Minibinder variants against an ACT domain-containing protein

A methionine on a β-strand, its flexible nonpolar side chain within reach of a partner, marks the binding site on this ACT domain-containing protein from unclassified Chloroflexota. Neighbouring strands, loops and a helix complete the site.

Target sequence: MATDLTIRLVNRPGTLAEASDTLGRAGANIEGACGYVCETGQGVFHVLVSDPERARRALIDAGFEIQAERPVVVVPVANTPGAGAKLFRRVADAGLNIDLMYQSADGGLVLGGDDVHAIGDALA

Starting minibinder, 66 residues: DYVFAEYFRDEDGNIYLVDIYHQEDEDIYIAVFENIDTGDEFSLEFDTLDDAFEYLAEHYSFANIS

In silico complex, binder last:
Amino acid sequence: MATDLTIRLVNRPGTLAEASDTLGRAGANIEGACGYVCETGQGVFHVLVSDPERARRALIDAGFEIQAERPVVVVPVANTPGAGAKLFRRVADAGLNIDLMYQSADGGLVLGGDDVHAIGDALA
Amino acid sequence: DYVFAEYFRDEDGNIYLVDIYHQEDEDIYIAVFENIDTGDEFSLEFDTLDDAFEYLAEHYSFANIS
């Protein structure tokens, strides 16, 4: 079980790098990340952290807005088209929903949903 | 509202920027695929976000270019 932090970004050059630098200076290990920018010019940054309390404190002290802190599972998967299909089939067959997906730094598939423990059990 | 964006590669090696957003009025999710080399676009609709993610997992892989 790992932890995702969801961070609001303002859409200006360097904001993502500032968040990453903040985490690095605090010694919060980043194990994966995914970011995007909405049409309104707002951005969202998902970061997988090993020490969520340290990461949260560092980001708040630097003035970032944390929108969410949530558990996620990380599962090994080949990074080839179609390799994830069986995993999603298992989750769907268990009646579970996934609402967060990205890749960890070591190539794992990061998944979040309403019942992360059940998702982890379905994929075991 | 945009809820997801990332680069994906299909079986033929085409790379797409995939943006997913939620249309609250219809309570559906729209995934817009833009080929980064040609600029060609298409979109698909899904009832749920996990259906969209399942489609991506079945036909694509992360392109790792961002």
């Amino acid at each position: 079980m790992a932890t995702d932090l969801t961070i609001r970004l303002v859409n200006r050059p360097g904001t993502l790098a500032e968040a990453s630098d903040t985490l690095g200076r605090a010694g919060a290990n980043i194990e994966g990340a995914c970011g995007y920018v909405c049409e309104t010019g707002q951005g969202v940054f998902h970061v997988l952290v090993s020490d969520p309390e340290r990461a949260r404190r560092a980001l708040i002290d630097a003035g970032f807005e944390i929108q969410a802190e949530r558990p996620v599972v990380v599962v090994p998967v080949a990074n080839t088209p179609g390799a994830g299909a069986k995993l999603f089939r298992r989750v769907a067959d268990a009646g579970l929903n996934i609402d967060l997906m990205y890749q960890s730094a070591d190539g794992g598939l990061v998944l979040g949903g309403d019942d992360v423990h059940a998702i982890g059990d379905a994929l075991a | 509202d945009y809820v997801f964006a990332e680069y994906f590669r299909d079986e033929d090696g085409n790379i797409y920027l995939v943006d997913i957003y939620h249309q609250e009025d219809e309570d559906i999710y729209i995934a817009v695929f833009e080929n980064i080399d040609t600029g060609d676009e298409f979109s698909l609709e899904f009832d749920t976000l996990d259906d969209a993610f399942e489609y991506l997992a079945e036909h694509y892989s992360f392109a790792n270019i961002s």

All structures here, and all verdicts on whether a mutation helps, harms or preserves binding, are computed rather than measured. Each design mutates the working design, meaning the best-ranked binder so far, and is compared with it. The starting sequence holds that role first.

1. p.Leu49Arg ranks worse. Leu49, in the binder's helix, rests against target Asp99. Arginine might seem a natural partner for that acid, but the variant cannot be placed reliably on the target, so a nearby opposite charge is no guarantee of a salt bridge.

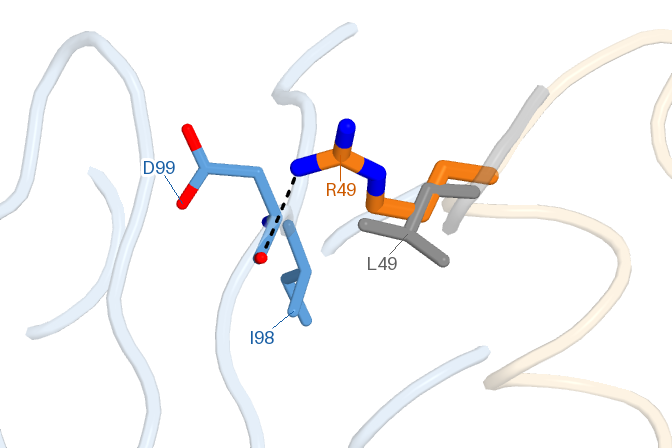
p.Leu49Arg beside target Ile98 and Asp99, with the old side chain gray, the new one orange and target residues blue. Throughout, dashed lines are the polar contacts of just the one model drawn; the text follows the consensus of the predictions, so the two can differ.

2. p.Phe53Val + p.Phe62Leu is predicted to weaken binding greatly. In the binder, helical Phe53 lies against target Phe88 and the stretch from Ile98 to Met101, while loop residue Phe62 meets target Met101, Tyr102, Gln103 and Leu109. Both replacements are nonpolar but smaller, and no dependable complex emerges. This design cannot separate their effects.

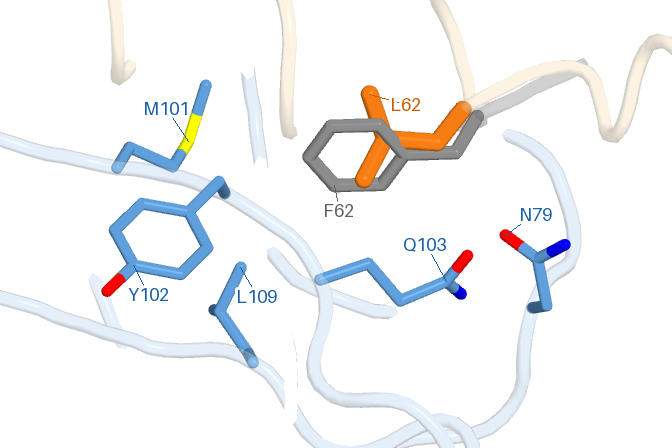
p.Phe62Leu, overlaid on the earlier pose, with target Asn79, Met101, Tyr102, Gln103 and Leu109.

3. p.Ser61Ile + p.Phe62Asn ranks far worse. Binder Ser61 sits against the target loop from Asn79 to Pro81, and the backbone of binder Phe62 hydrogen-bonds to Asn79. The variant's position is uncertain. Branched isoleucine could crowd the loop, or polar asparagine could be a poor substitute for the ring.

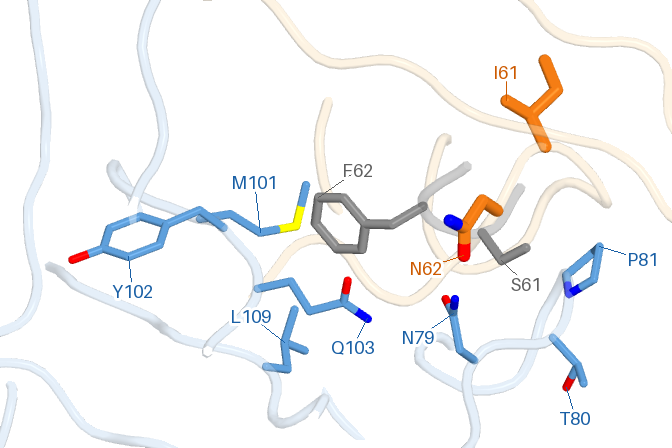
p.Ser61Ile + p.Phe62Asn, overlaid on the earlier pose, near target Asn79 to Pro81 and Met101 to Gln103.

4. With p.Glu54Asp + p.Glu58Asp, the design is expected to be a much weaker binder. These glutamates of the binder's helix touch target Phe88 and Ala85, respectively. Aspartate keeps the charge but is shorter and less suited to helices. Either property might matter, though there is no trustworthy pose to examine.

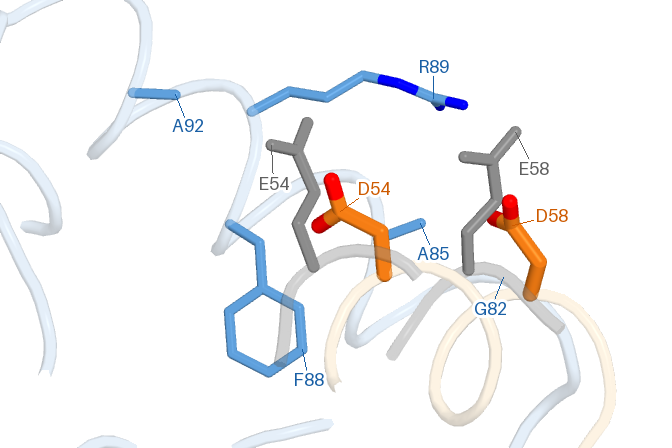
p.Glu54Asp + p.Glu58Asp with target Ala85, Phe88 and Arg89.

5. p.Phe53Arg + p.Tyr60Glu is predicted to impair binding severely, and the binder's placement is unresolved. Binder Tyr60 only grazes target Thr80 to Gly82, whereas Phe53 covers a largely nonpolar patch. Putting a charge on that patch is the likelier problem, but neither mutation is tested alone.

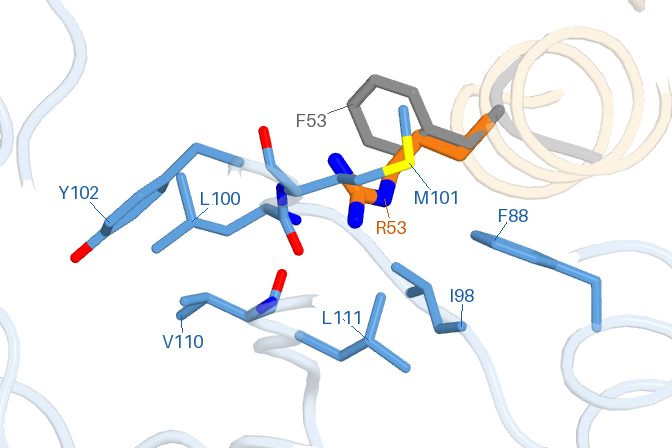
p.Phe53Arg, overlaid on the earlier pose, among target Phe88, Ile98, Leu100 and Met101.

6. p.Tyr2Ile + p.Ala57Gly ranks about the same and is not carried forward. On the binder's first strand, Ile2 keeps the contact with target Tyr36 and adds Cys38. In the helix, Gly57 gives up alanine's packing against target Gly84 and Phe88, but extends its backbone hydrogen bonding from Gly82 to include Gly84 and Ala85. Gains and losses may cancel.

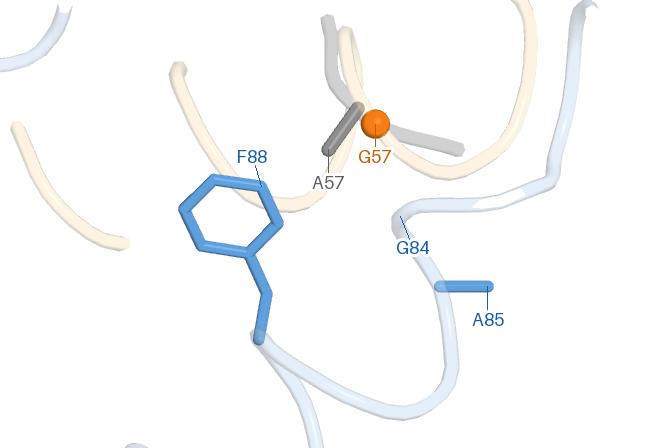
p.Ala57Gly with target Gly84, Ala85 and Phe88.

7. p.Phe4Leu + p.Phe53Trp ranks far worse. Phe4, on the binder's first strand, shares target Met101 with Phe53, and the variant has no credible docked arrangement. Leucine may cover the methionine less well, or tryptophan may be too bulky for the space at position 53.

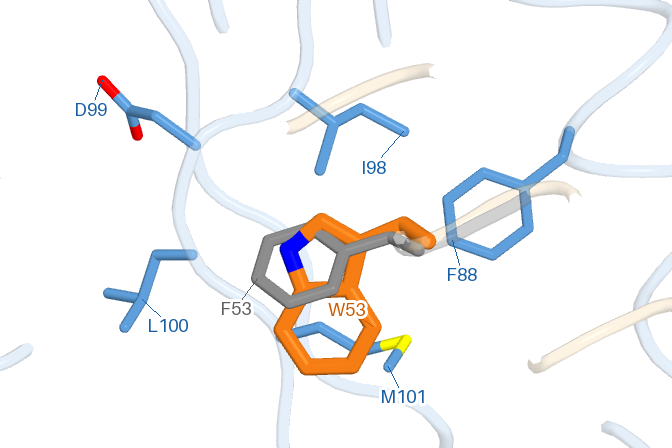
p.Phe53Trp, overlaid on the earlier pose, against target Phe88 and Ile98 to Met101.

8. p.Phe62Arg is predicted to weaken binding sharply. A flexible, charged chain replaces the ring that lies against target Met101 and Leu109, and the complex cannot be modelled with confidence. Those nonpolar neighbours probably offer little compensation for stripping water from arginine.

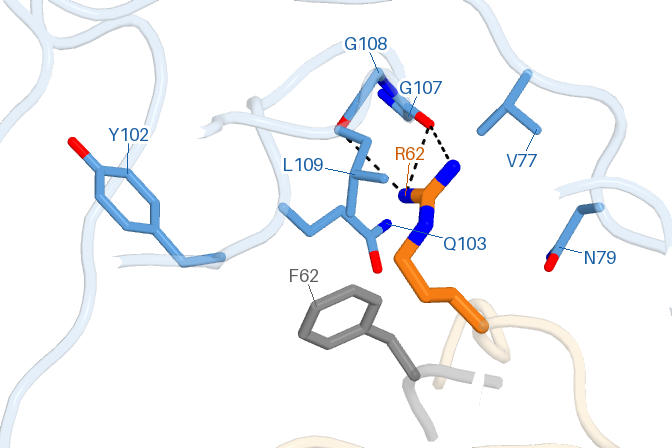
p.Phe62Arg near target Asn79, Tyr102, Gln103 and Leu109.

9. p.Phe62Leu ranks far worse, with no reliable pose. This mutation alone thus suffices for a large loss like that in design 2. Nonpolar character is apparently not enough: the surface around target Met101 and Tyr102 seems to need phenylalanine's size or flat shape.

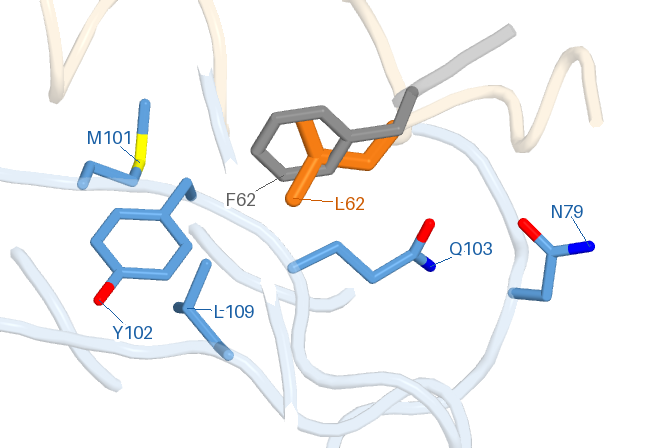
p.Phe62Leu with target Asn79, Met101, Tyr102, Gln103 and Leu109.

10. p.Asp50Ser is predicted to improve binding. Like the aspartate, this serine in the binder's helix touches target Asn97 and Ile98, but it also hydrogen-bonds to the Ile98 backbone through both its own backbone and its side chain. A small, neutral hydroxyl probably approaches this loop more easily than a carboxylate. Ser50 joins the working design.

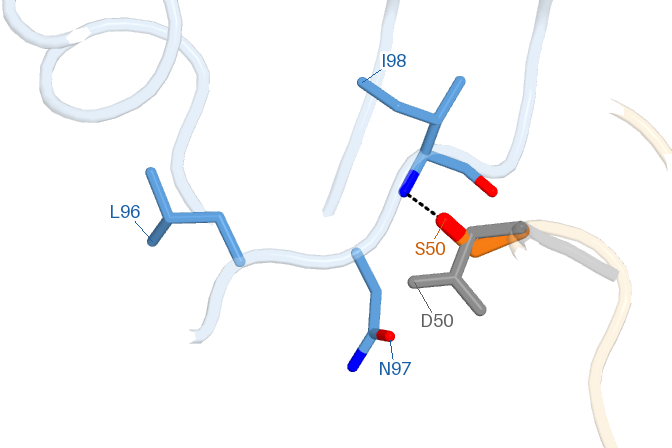
p.Asp50Ser beside target Leu96, Asn97 and Ile98.

11. p.Phe53Ile is expected to give a far weaker binder. The original ring spans target Phe88 and Ile98 to Met101, while the variant has no well-defined position. Isoleucine, smaller and branched near the backbone, probably cannot cover the same surface.

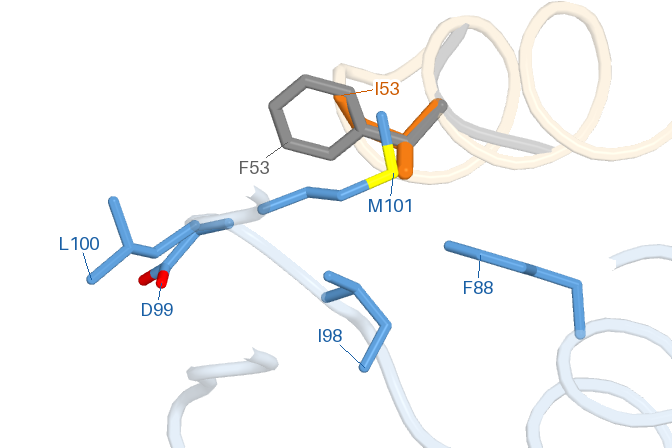
p.Phe53Ile, overlaid on the earlier pose, with target Phe88 and Ile98 to Met101.

12. p.Glu58Asp leaves predicted binding essentially unchanged, and the working design keeps Glu58. Either acid touches target Ala85. This tolerance points to p.Glu54Asp, or the combination, as the trouble in design 4, although that design also lacks Ser50.

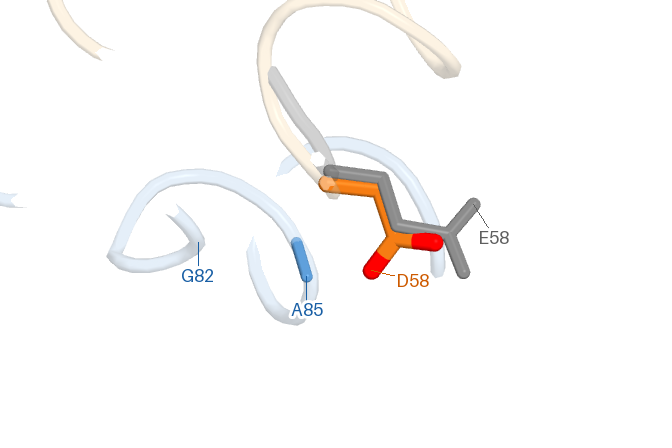
p.Glu58Asp with target Gly82 and Ala85.

13. p.Ala57Met + p.Ser61Ala ranks better. Binder Met57 keeps the backbone hydrogen bond to target Gly82 and the contacts with Gly84 and Phe88, and reaches on to Met101 and Leu109. Ala61 meets the same target loop as serine. Elsewhere, binder Glu58 gains a backbone hydrogen bond with Gly82, while Ser50 loses its packing against target Asn97 and Ile98 and its backbone-to-backbone bond. Methionine's nonpolar reach plausibly explains the gain, but its effect is not isolated. Both mutations are carried forward.

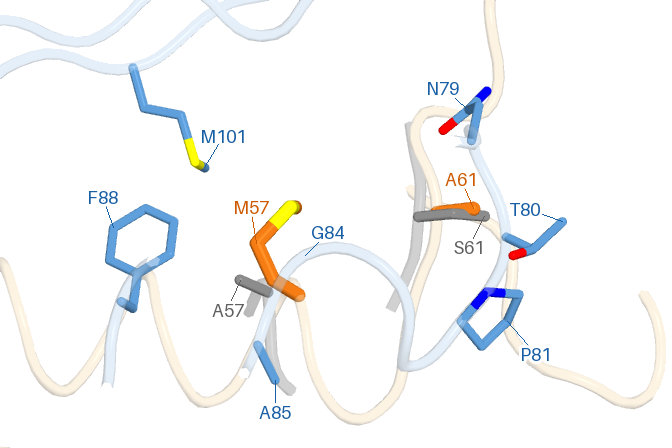
p.Ala57Met + p.Ser61Ala with target Asn79 to Pro81, Gly84, Phe88 and Met101.

14. p.Phe4His is predicted to impair binding. Where phenylalanine presses against target Met101, histidine only brushes it and Tyr36. The smaller, more polar ring seems a poorer partner for methionine, and a new contact between binder Phe8 and Met101 does not make up the difference.

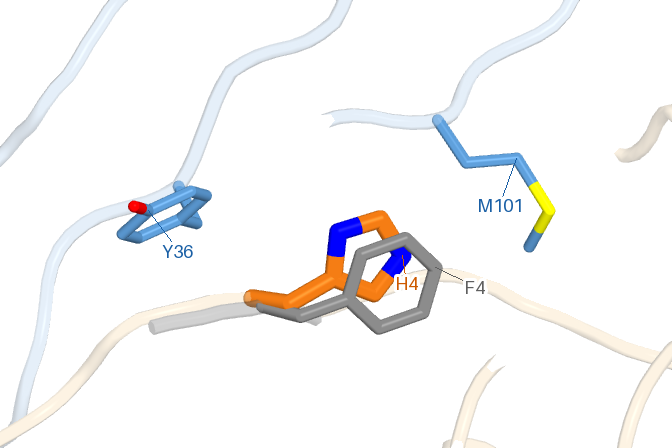
p.Phe4His with target Tyr36 and Met101.

15. p.Phe53Ile, now in a binder carrying Met57 and Ala61, ranks far worse. This time the contacts can be read: isoleucine still reaches target Phe88 and Met101 but loses Ile98, Asp99 and Leu100. That supports the idea that position 53 must span the whole patch.

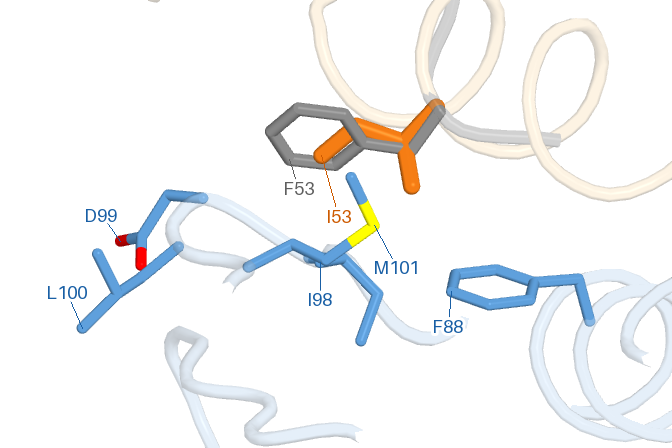
p.Phe53Ile against target Phe88 and Ile98 to Met101.

16. p.Tyr2Lys + p.Ala5Glu is predicted to strengthen binding. In the working design, Tyr2 now touches target Cys38. Lys2 instead lies along target Tyr36 and hydrogen-bonds to the Val37 backbone, an arrangement that suits a long chain ending in an amine. On the same binder strand, Ala5 rests on Tyr36, whereas Glu5 only skims target Gly35 and Tyr36. The contacts hint at lysine, but credit belongs to the pair, and both are kept.

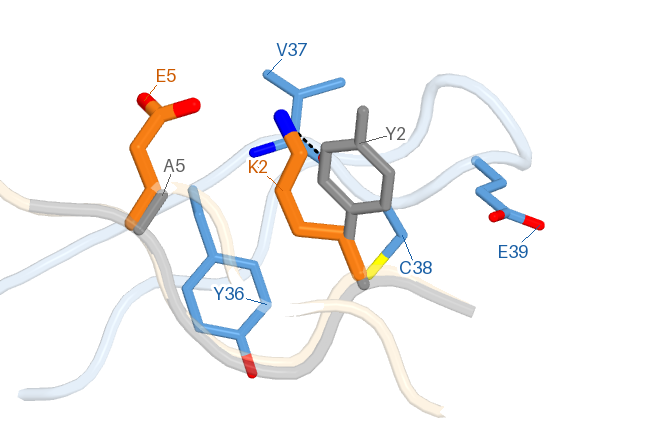
p.Tyr2Lys + p.Ala5Glu beside target Tyr36 to Glu39.

Design 16 is the best overall, carrying p.Tyr2Lys + p.Ala5Glu + p.Asp50Ser + p.Ala57Met + p.Ser61Ala. It ranks far better than the start, and its interface is predicted with confidence.

Final sequence: DKVFEEYFRDEDGNIYLVDIYHQEDEDIYIAVFENIDTGDEFSLEFDTLSDAFEYLMEHYAFANIS

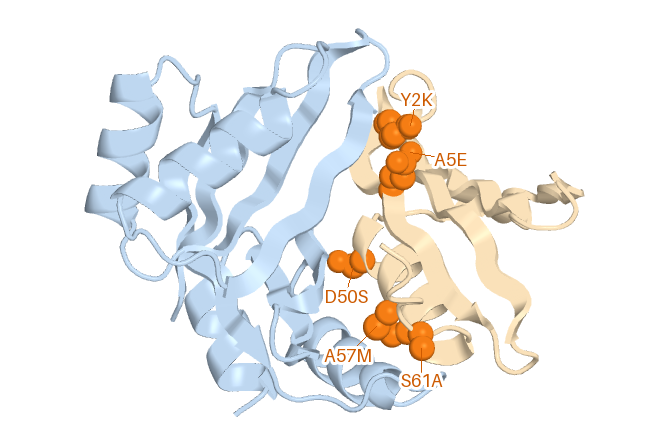
The final complex, with the target pale blue, the binder pale orange and side chains that differ from the start as orange spheres.

For this target, the predictions favor a binder that surrounds Met101 with well-fitted nonpolar side chains. Binder Phe53 and Phe62 carry the interface, and every design that replaces either ranks far worse. Phenylalanine is also preferred at position 4. Methionine at 57, tested together with alanine at 61, extends the cluster across target Phe88, Met101 and Leu109.

At the edges, the predictions favor hydrogen bonds to the target's backbone: serine at binder position 50 for Ile98, and lysine at 2, tested with glutamate at 5, for Val37. Binder Glu54 and Glu58 form salt bridges with target Arg89 in the final model, although position 58 tolerates aspartate. The changes to avoid are arginine at 49 or 62, histidine at 4, shortening both Glu54 and Glu58 together, and trading the rings at 53 or 62 for smaller aliphatic side chains.